Heavy- and light-chain mutations in an antibody Fv against 50S ribosomal protein L29

The target is 50S ribosomal protein L29 from Acidobacteriota, and residues are numbered sequentially along each chain shown.

Target sequence: MAFMGGSAYAMANSLTDGYILPSPVNLKRLTTEELRELQFEVEKLLRDLRGIIPDQADSLALQKRNQRLMRLQQALSVIASFASLRARGRA

Starting antibody, heavy and light variable domains: VH: EVQLVESGGGLVQPGGSLRLSCAASGYTFTSYAINWVRQAPGKGLEWVGDINPNDGSTNYNQNFKDRFTISRDKSKNTAYLQMNSLRAEDTAVYYCAREDGWDGYTGALDYWGQGTLVTVSS VL: DIQMTQSPSSLSASVGDRVTITCRASESLSFHGFKFLNWFQQKPGKAPKLLIYSASSLQSGVPSRFSGSGSGTDFTLTISSLQPEDFATYYCHQVLLLPWAFGQGTKVEIK

Structure prediction before any mutation:
Amino acid sequence: MAFMGGSAYAMANSLTDGYILPSPVNLKRLTTEELRELQFEVEKLLRDLRGIIPDQADSLALQKRNQRLMRLQQALSVIASFASLRARGRA
Amino acid sequence: EVQLVESGGGLVQPGGSLRLSCAASGYTFTSYAINWVRQAPGKGLEWVGDINPNDGSTNYNQNFKDRFTISRDKSKNTAYLQMNSLRAEDTAVYYCAREDGWDGYTGALDYWGQGTLVTVSS
Amino acid sequence: DIQMTQSPSSLSASVGDRVTITCRASESLSFHGFKFLNWFQQKPGKAPKLLIYSASSLQSGVPSRFSGSGSGTDFTLTISSLQPEDFATYYCHQVLLLPWAFGQGTKVEIK
Repeated sequence: MAFMGGSAYAMANSLTDGYILPSPVNLKRLTTEELRELQFEVEKLLRDLRGIIPDQADSLALQKRNQRLMRLQQALSVIASFASLRARGRA
Repeated sequence: EVQLVESGGGLVQPGGSLRLSCAASGYTFTSYAINWVRQAPGKGLEWVGDINPNDGSTNYNQNFKDRFTISRDKSKNTAYLQMNSLRAEDTAVYYCAREDGWDGYTGALDYWGQGTLVTVSS
Repeated sequence: DIQMTQSPSSLSASVGDRVTITCRASESLSFHGFKFLNWFQQKPGKAPKLLIYSASSLQSGVPSRFSGSGSGTDFTLTISSLQPEDFATYYCHQVLLLPWAFGQGTKVEIK
């Protein structure tokens, strides 16, 4: 319910496509459990995308895949870092 | 033009209740969070809490969690601050402020209302 | 919770002076290359006005004599040439972790 787009899956796809940026301001609305759900969905999309092997002659598809991989990797890093930061601040 | 207008302030006795309104115009209400910030006379700014007007989810400063409730009515483009069990130390000007849009990166409170005064006195 | 401390609490300066206000956070406000610190100006009887976001970015419509700098726990607001209309109280505001918190304010008075 606190997820942008209405679900962890929808929010993860928006991060993948660059419609939203991963940041503390966006993530602050998520509970610890919701952060774990988002992290799971981002990890799943990352694994799925890595498993897709596009036609090597299709340079547009390769560029798009590389952009989405980079966004997912950055999102995962930001989400994990924010969850750790928030946990330490609550010590 | 973006405008936020608070209303509903006034004089109330300790233990009483009051509901403040924050009427928004000039932008897409559901795309920006609304924050409540208060300022006691002669004092600094204190964050009360916020609401996502799209889904109604809220966050509170823990000092207020049990006594204050933030809500909204999407059809009226209005956020509310319900204050219960009021105490003398709740006397303040209450502001609503718009939080940066859906890109959400800066957390900037870019537009503020003029505030509404709540006085809690016997 | 993140505590925010401003220095000085008040100051007096003349028109044309360079004014420097500092803000210190109890924890770093730098996160993945971004800085989660904003500055506000508040004149008596008025709502706060956003000056600087992300530590150093000037809000639209704010005069260029205002600038912000800093990283980590230490941040600075600078007014390069103080004008009569800059008589106000200035607040820093951290937006990294809930609860969001403001500094206690710095009152700038003109001699």

Every structure and binding outcome on this page is a computed prediction; nothing here has been measured.

Here heavy I51Q is examined as a single mutation against the baseline, which at this point is the starting antibody. Binding to the target is predicted to be enhanced by it, so Q51 is carried forward. The residue sits in CDR-H2, where I51 makes only slight contact with the target's R29. Q51 makes the same slight contact, so although the side chain changes from nonpolar to polar, the contacts don't explain the gain.

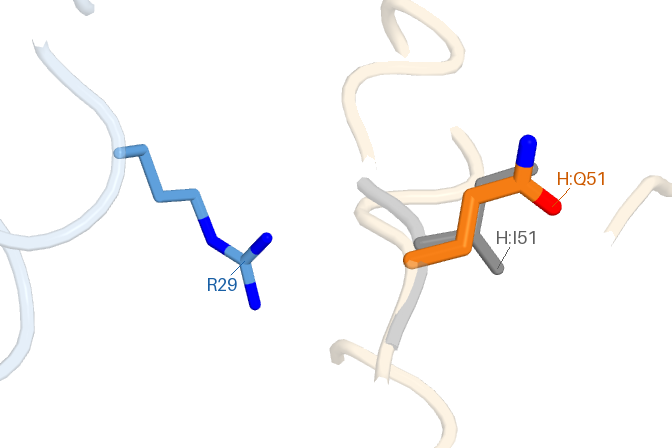
Heavy I51Q near target R29, with the old side chain in gray, the new one orange and the target's residues blue. Here and below, any dashes link polar atoms that lie close in one sampled model; only those that persist from model to model count as bonds in the text.

According to the prediction, the candidate with heavy S57T and heavy G104E binds the target far worse than the baseline, which stays as it was. In CDR-H2, S57 lightly touches target A2 and R29, and T57 settles against A2. In CDR-H3, the backbone of G104 hydrogen-bonds to target S23. E104 loses that bond and only grazes S23 and N26. A bulky, charged side chain may fit poorly where glycine had none, but the two mutations are not separated.

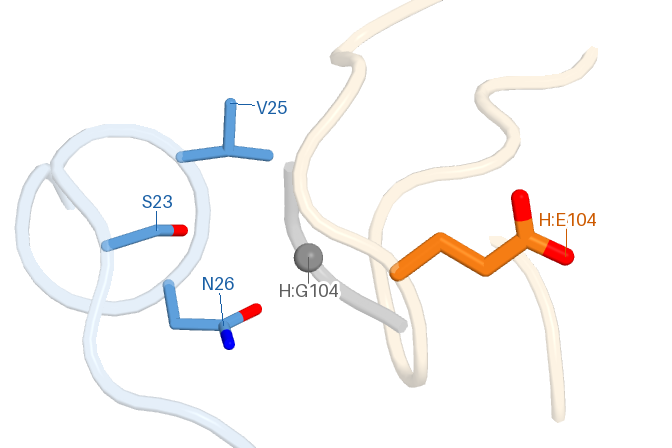
Heavy G104E beside target S23, V25 and N26.

Heavy G104S with heavy Y105D in the binder: likely a poorer binder than the baseline, and not carried forward. Both residues are in CDR-H3. S104 again lacks the backbone hydrogen bond to target S23, touching V25 and N26 weakly instead. Y105 lies against target L21 and S23, while D105 has only faint contact with S23 and V25. Swapping a large aromatic ring for a small charged group probably gives up contact surface, though the share of each mutation is unknown.

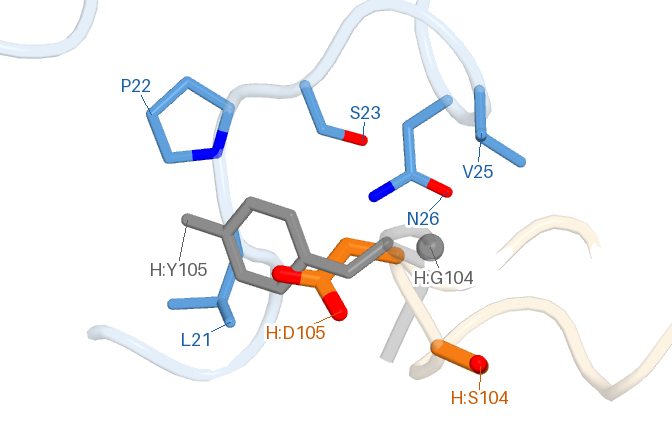
Heavy G104S and Y105D near target L21, P22, S23, V25 and N26.

Heavy E99L on the target: probable impairment, and a large one, so the baseline keeps E99. This CDR-H3 glutamate forms salt bridges with target K28 and R29. The leucine variant gives no reliably predicted complex, so its contacts can't be read. The likely reason is charge: leucine is nonpolar and cannot pair with two basic residues. This mutation was made alone, so the predicted loss belongs to it.

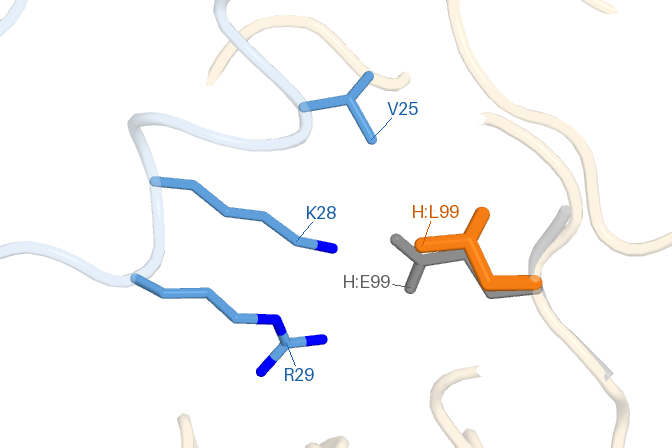
Heavy E99L near target V25, K28 and R29, with the variant laid onto the earlier design's pose.

Against the target, the light F31L form is predicted to perform worse than the baseline, and it is set aside. F31, in CDR-L1, rests against target P24, V78, S81, F82 and L85. L31 keeps only P24 and S81. Neighboring light H32 gains a side-chain hydrogen bond to the backbone of target S77 but loses its packing against S81. Leucine is smaller and has no aromatic ring, which plausibly explains the thinner contact with this mostly nonpolar patch.

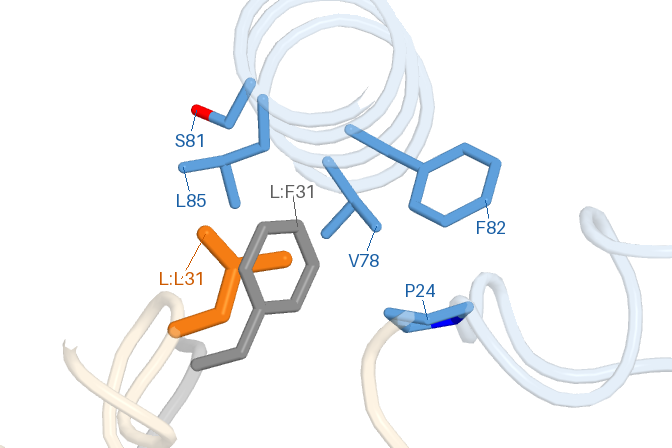
Light F31L against target P24, V78, S81, F82 and L85.

Scored next: heavy N52S together with heavy W102I. Predicted verdict: gain, and both mutations join the baseline. In CDR-H2, S52 stays against target R29 just as N52 did. In CDR-H3, W102 has no steady target contact in this baseline, while I102 lightly touches M4 and R29. Elsewhere, heavy P53 now meets R29, and the N54 side chain meets M4 and hydrogen-bonds to the backbone of A2. Against that, heavy D50 loses its salt bridge with R29, and light F31 loses V78. The contacts move both ways and don't show which mutation helps.

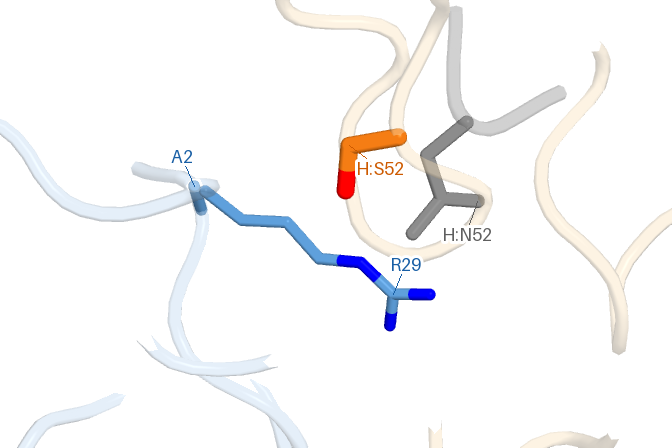
Heavy N52S near target A2 and R29.

Here heavy N59V is examined. Binding to the target is predicted to be diminished by it, and the baseline keeps N59. This CDR-H2 asparagine lightly touches target K28 and R29, and V59 makes firmer contact with R29. Heavy D50 also regains its salt bridge with R29, S57 reaches A2, and light F31 reaches V78. Lost are heavy P53's contact with R29 and two side-chain hydrogen bonds, from N54 to the backbone of A2 and from D55 to the backbone of M1. With gains and losses side by side, the contacts don't settle why the prediction falls.

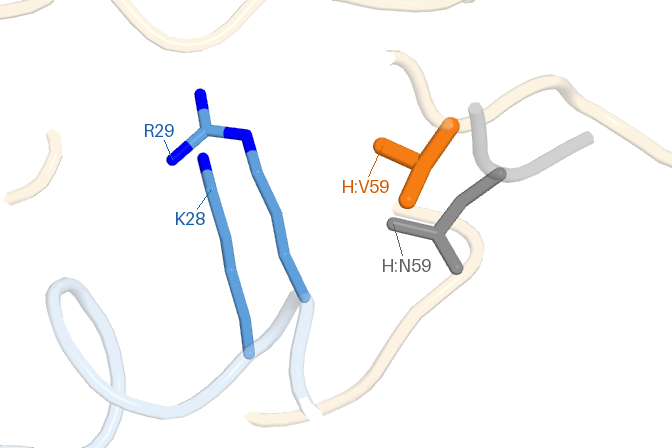
Heavy N59V near target K28 and R29.

According to the prediction, the candidate with heavy A33T, heavy Q51I and light F36L binds the target better than the baseline, and all three mutations are carried forward. T33, in CDR-H1, adds a light touch on target K28 to the one A33 had on R29. Position 51 returns to its original isoleucine, which brushes R29 where Q51 had no steady contact. In CDR-L1, F36 sits on P24 and V25, and the smaller L36 keeps only P24. Light F34 gains contact with S23 and P24, and the backbone of heavy G104 hydrogen-bonds to N26. Heavy P53 and N54 lose their contacts with R29, A2 and M4. Light F34's new contacts may contribute, but the three mutations can't be told apart.

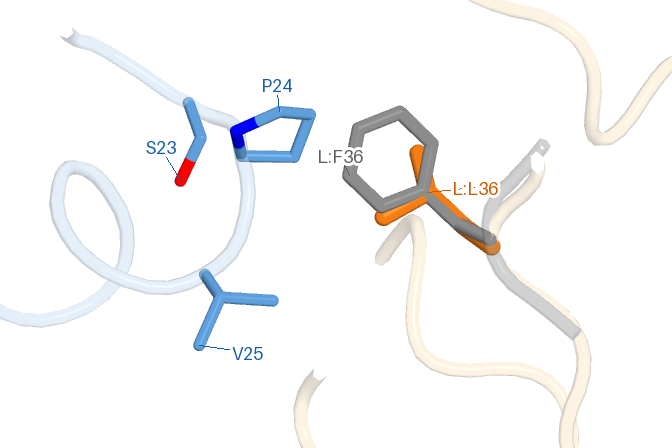
Light F36L near target S23, P24 and V25.

Light L97V with light W100E in the binder: likely a far poorer binder than the baseline, which is unchanged. Both positions are in CDR-L3. L97 covers target F82, L85 and R86, while V97 keeps only F82. W100 lies on K28, and E100 forms salt bridges with K28 and R29 instead. Heavy E99 also gains R29, but heavy D50 loses K28 and the G104 backbone bond to N26 disappears. The new charge pairs apparently don't repay the lost nonpolar surface, although the pair leaves the blame unassigned.

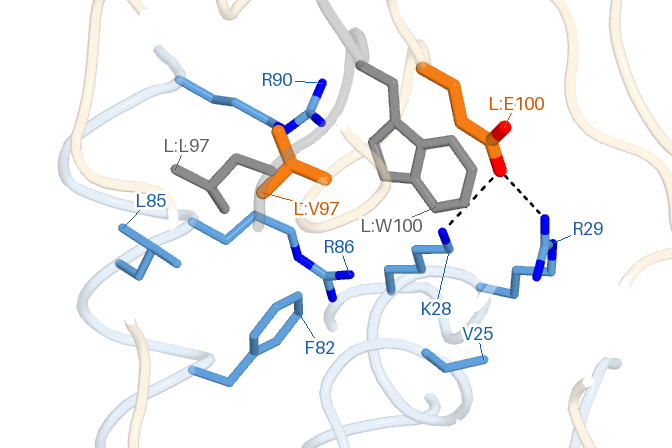
Light L97V and W100E near target V25, K28, R29, F82, L85, R86 and R90.

Light F34Y on the target: probable wash, with the prediction about level with the baseline, which keeps F34. In CDR-L1, F34 touches target L21, S23 and P24. Y34 trades L21 for P22 and holds the other two, while light W100 gains V25. Tyrosine keeps the aromatic ring and adds only a hydroxyl, which fits the small effect.

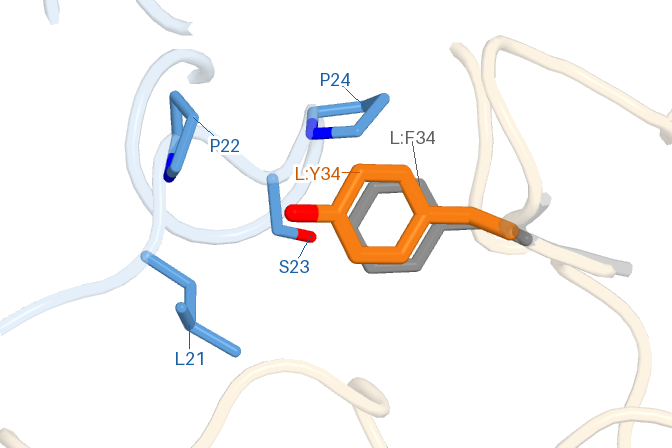
Light F34Y near target L21, P22, S23 and P24.

Against the target, the form with heavy N35Q, heavy D50Y and heavy G107I is predicted to perform far worse than the baseline, and none of the three is kept. N35, in CDR-H1, lightly touches target K28, and Q35 has no steady contact. In CDR-H2, D50 bridges K28 and R29, whereas Y50 only skims K28. In CDR-H3, I107 gains contact with V25 and K28. The binder also shifts on the target, losing the G104 backbone bond to N26 and light L98's contact with K28. Removing the negative charge at 50 is a likely contributor, but the combination doesn't prove it.

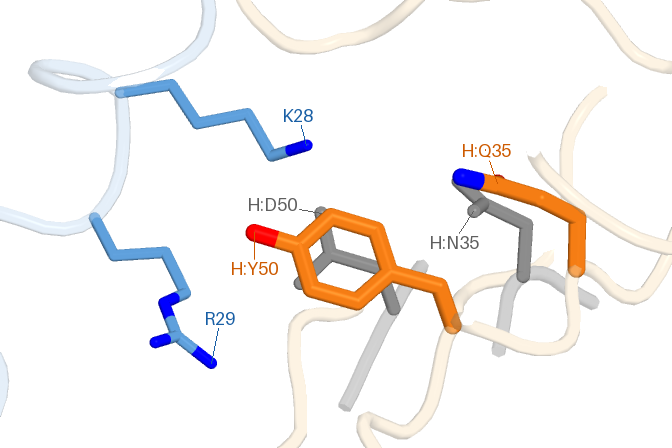
Heavy N35Q and D50Y near target K28 and R29.

Scored next: heavy E99Y with light E27M. Predicted verdict: loss, a large one, and the baseline stands. In CDR-H3, E99 forms a salt bridge with target K28 in this baseline. In CDR-L1, E27 only grazes L85. The variant's complex isn't predicted reliably, so its new contacts are unknown. Tyrosine is large and polar but carries no negative charge to pair with K28, which probably matters here as it would for leucine at the same position.

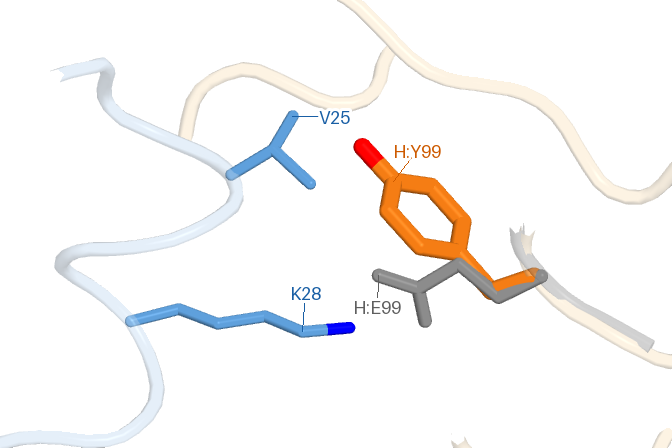
Heavy E99Y near target V25 and K28, with the variant laid onto the earlier design's pose.

Here heavy I34M and light F34Y are examined together. Binding to the target is predicted to be essentially unaffected, and the baseline is retained. Heavy position 34, in CDR-H1, has no steady target contact with either side chain. Light Y34 again moves from target L21, S23 and P24 to P22, S23 and P24. Heavy Y105 gains a backbone hydrogen bond to S23 and light W100 gains V25, yet these additions bring no clear predicted benefit.

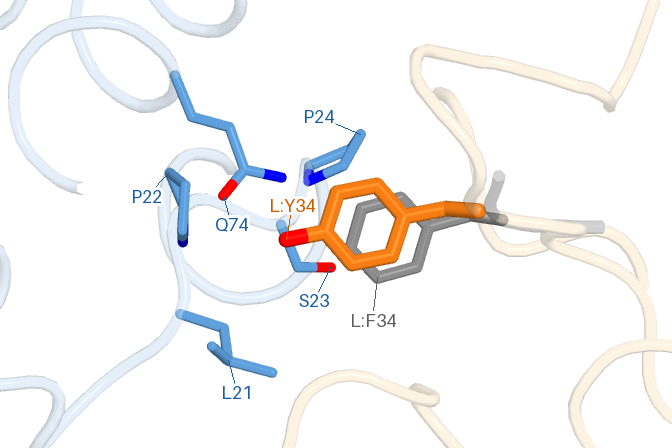
Light F34Y near target L21, P22, S23, P24 and Q74.

According to the prediction, the candidate with heavy N59V, heavy G101D and heavy D103Y binds the target no differently from the baseline, which is kept. V59 again makes firmer contact with target R29. In CDR-H3, position 101 has no steady contact before or after, while Y103 reaches I20, which D103 did not. Light W100 gains V25, but light L97 loses F82. The gains and the loss may offset each other.

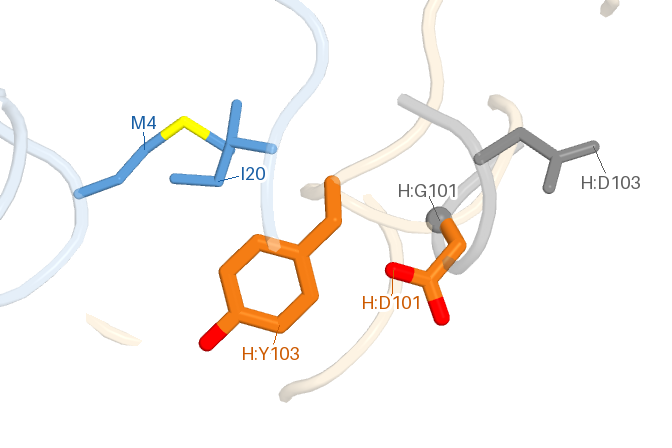
Heavy G101D and D103Y near target M4 and I20, with the old binder laid onto the new pose.

Heavy D50T, heavy E99Y and heavy G104Q in the binder: likely a far poorer binder than the baseline, so all three are dropped. D50 bridges target K28 and R29, E99 bridges K28, and the backbone of G104 hydrogen-bonds to N26. No dependable complex is predicted for the variant. Two acids facing basic residues are gone at once, which is the probable weak point, though the part played by Q104 can't be separated.

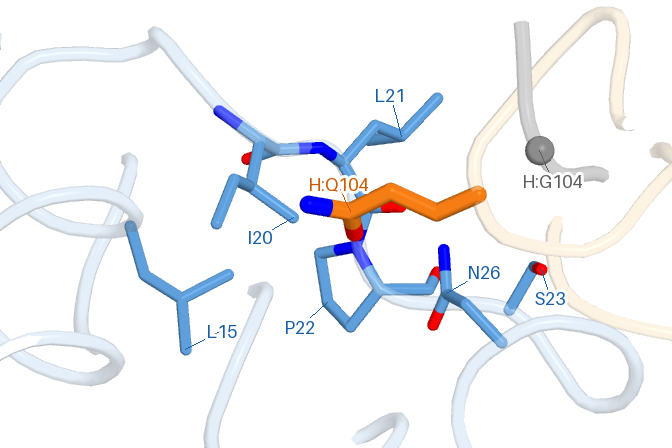
Heavy G104Q near target L15, I20, L21, P22, S23 and N26, with the variant laid onto the earlier design's pose.

Heavy N54G with heavy N59V on the target: probable wash, and the baseline stays. Both are in CDR-H2. Position 54 has no steady target contact with either residue, which fits a small effect. V59 once more firms up the contact with target R29, and light W100 gains V25, again without a clear predicted gain.

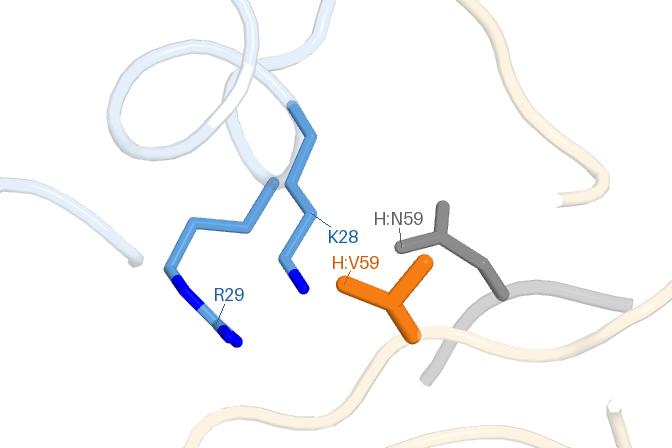
Heavy N59V near target K28 and R29.

Against the target, the form with heavy D50K and light F34M is predicted to perform far worse than the baseline, and neither mutation is kept. D50 bridges target K28 and R29, and light F34 touches L21, S23 and P24. The variant's contacts can't be read, because its complex isn't predicted with confidence. K50 puts a positive charge where the target is already positive, so repulsion is a likely cause, but F34M was not tested apart from it.

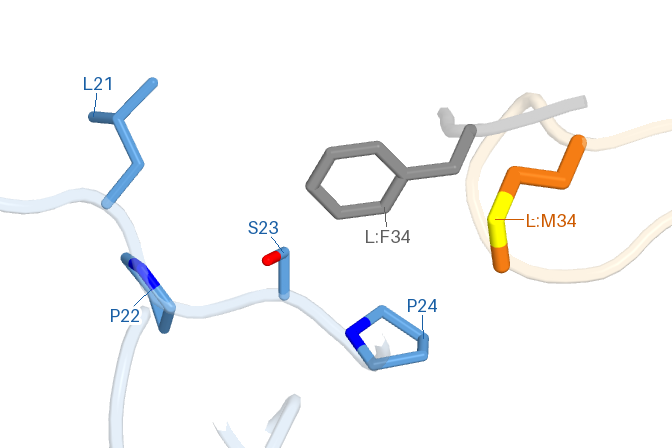
Light F34M near target L21, P22, S23 and P24.

Scored next: heavy S52W, light F34L and light L97I. Predicted verdict: neutral, with the baseline unchanged. W52 stays on target R29, as S52 does. L34 keeps S23 but loses L21 and P24. I97 holds F82, L85 and R86, as expected for a nonpolar side chain of the same size. Heavy D55 gains M1 and a side-chain hydrogen bond to the backbone of A2, heavy Y105 gains a backbone bond to S23, and light F31 loses L85.

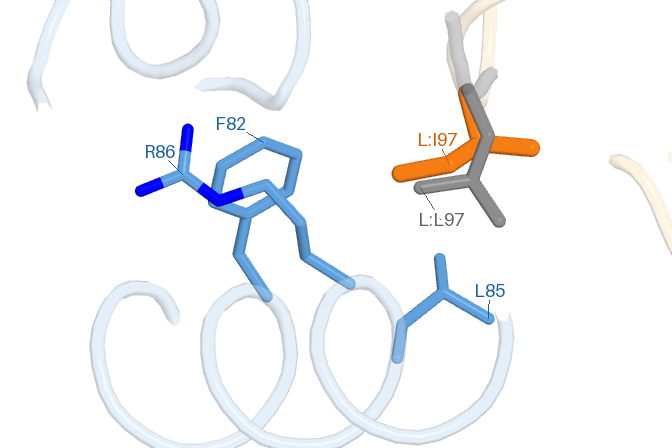
Light L97I near target F82, L85 and R86.

The overall best is therefore the baseline set by A33T, Q51I and F36L. Against the starting antibody it carries heavy A33T, N52S and W102I and light F36L, with heavy position 51 back to isoleucine. It is predicted to bind far better than the start.

Best design, heavy and light variable domains: VH: EVQLVESGGGLVQPGGSLRLSCAASGYTFTSYTINWVRQAPGKGLEWVGDISPNDGSTNYNQNFKDRFTISRDKSKNTAYLQMNSLRAEDTAVYYCAREDGIDGYTGALDYWGQGTLVTVSS VL: DIQMTQSPSSLSASVGDRVTITCRASESLSFHGFKLLNWFQQKPGKAPKLLIYSASSLQSGVPSRFSGSGSGTDFTLTISSLQPEDFATYYCHQVLLLPWAFGQGTKVEIK

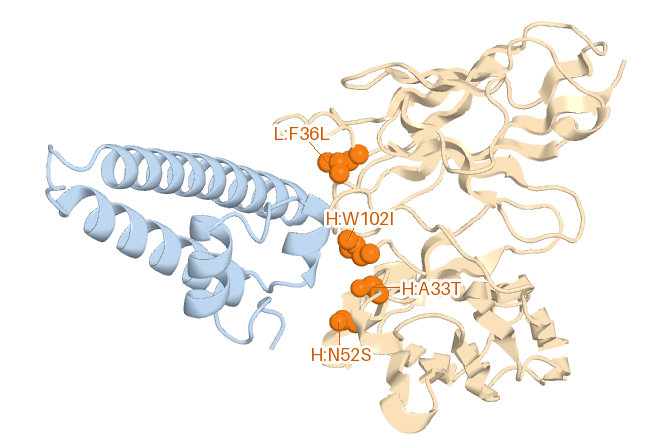
The whole final complex, with the target pale blue, the binder pale orange and the side chains that differ from the start shown as orange spheres.

The predictions favor a binder that meets two features of this target. The first is the basic pair K28 and R29, which calls for acids at heavy 50 and 99. Both replacements tried at 99 come out far worse, and leucine does so alone. All three tried at 50 do too, though always alongside other mutations. The second is the largely nonpolar surface around P24, V78, F82 and L85, which favors phenylalanine at light 31 and a leucine-sized nonpolar side chain at light 97.

Glycine at heavy 104 looks worth keeping for its backbone hydrogen bond, since every candidate that replaces it is predicted to be worse, always in company. Light 34 is more forgiving: tyrosine is level on its own, and leucine is level within a group. Heavy 59 gives no predicted gain as valine. The predictions advise against neutral or positive side chains at heavy 50 and 99, and against trading light L97 and W100 together for valine and glutamate. They also caution that an added contact, even a salt bridge, does not by itself mean that a candidate will be predicted to bind better.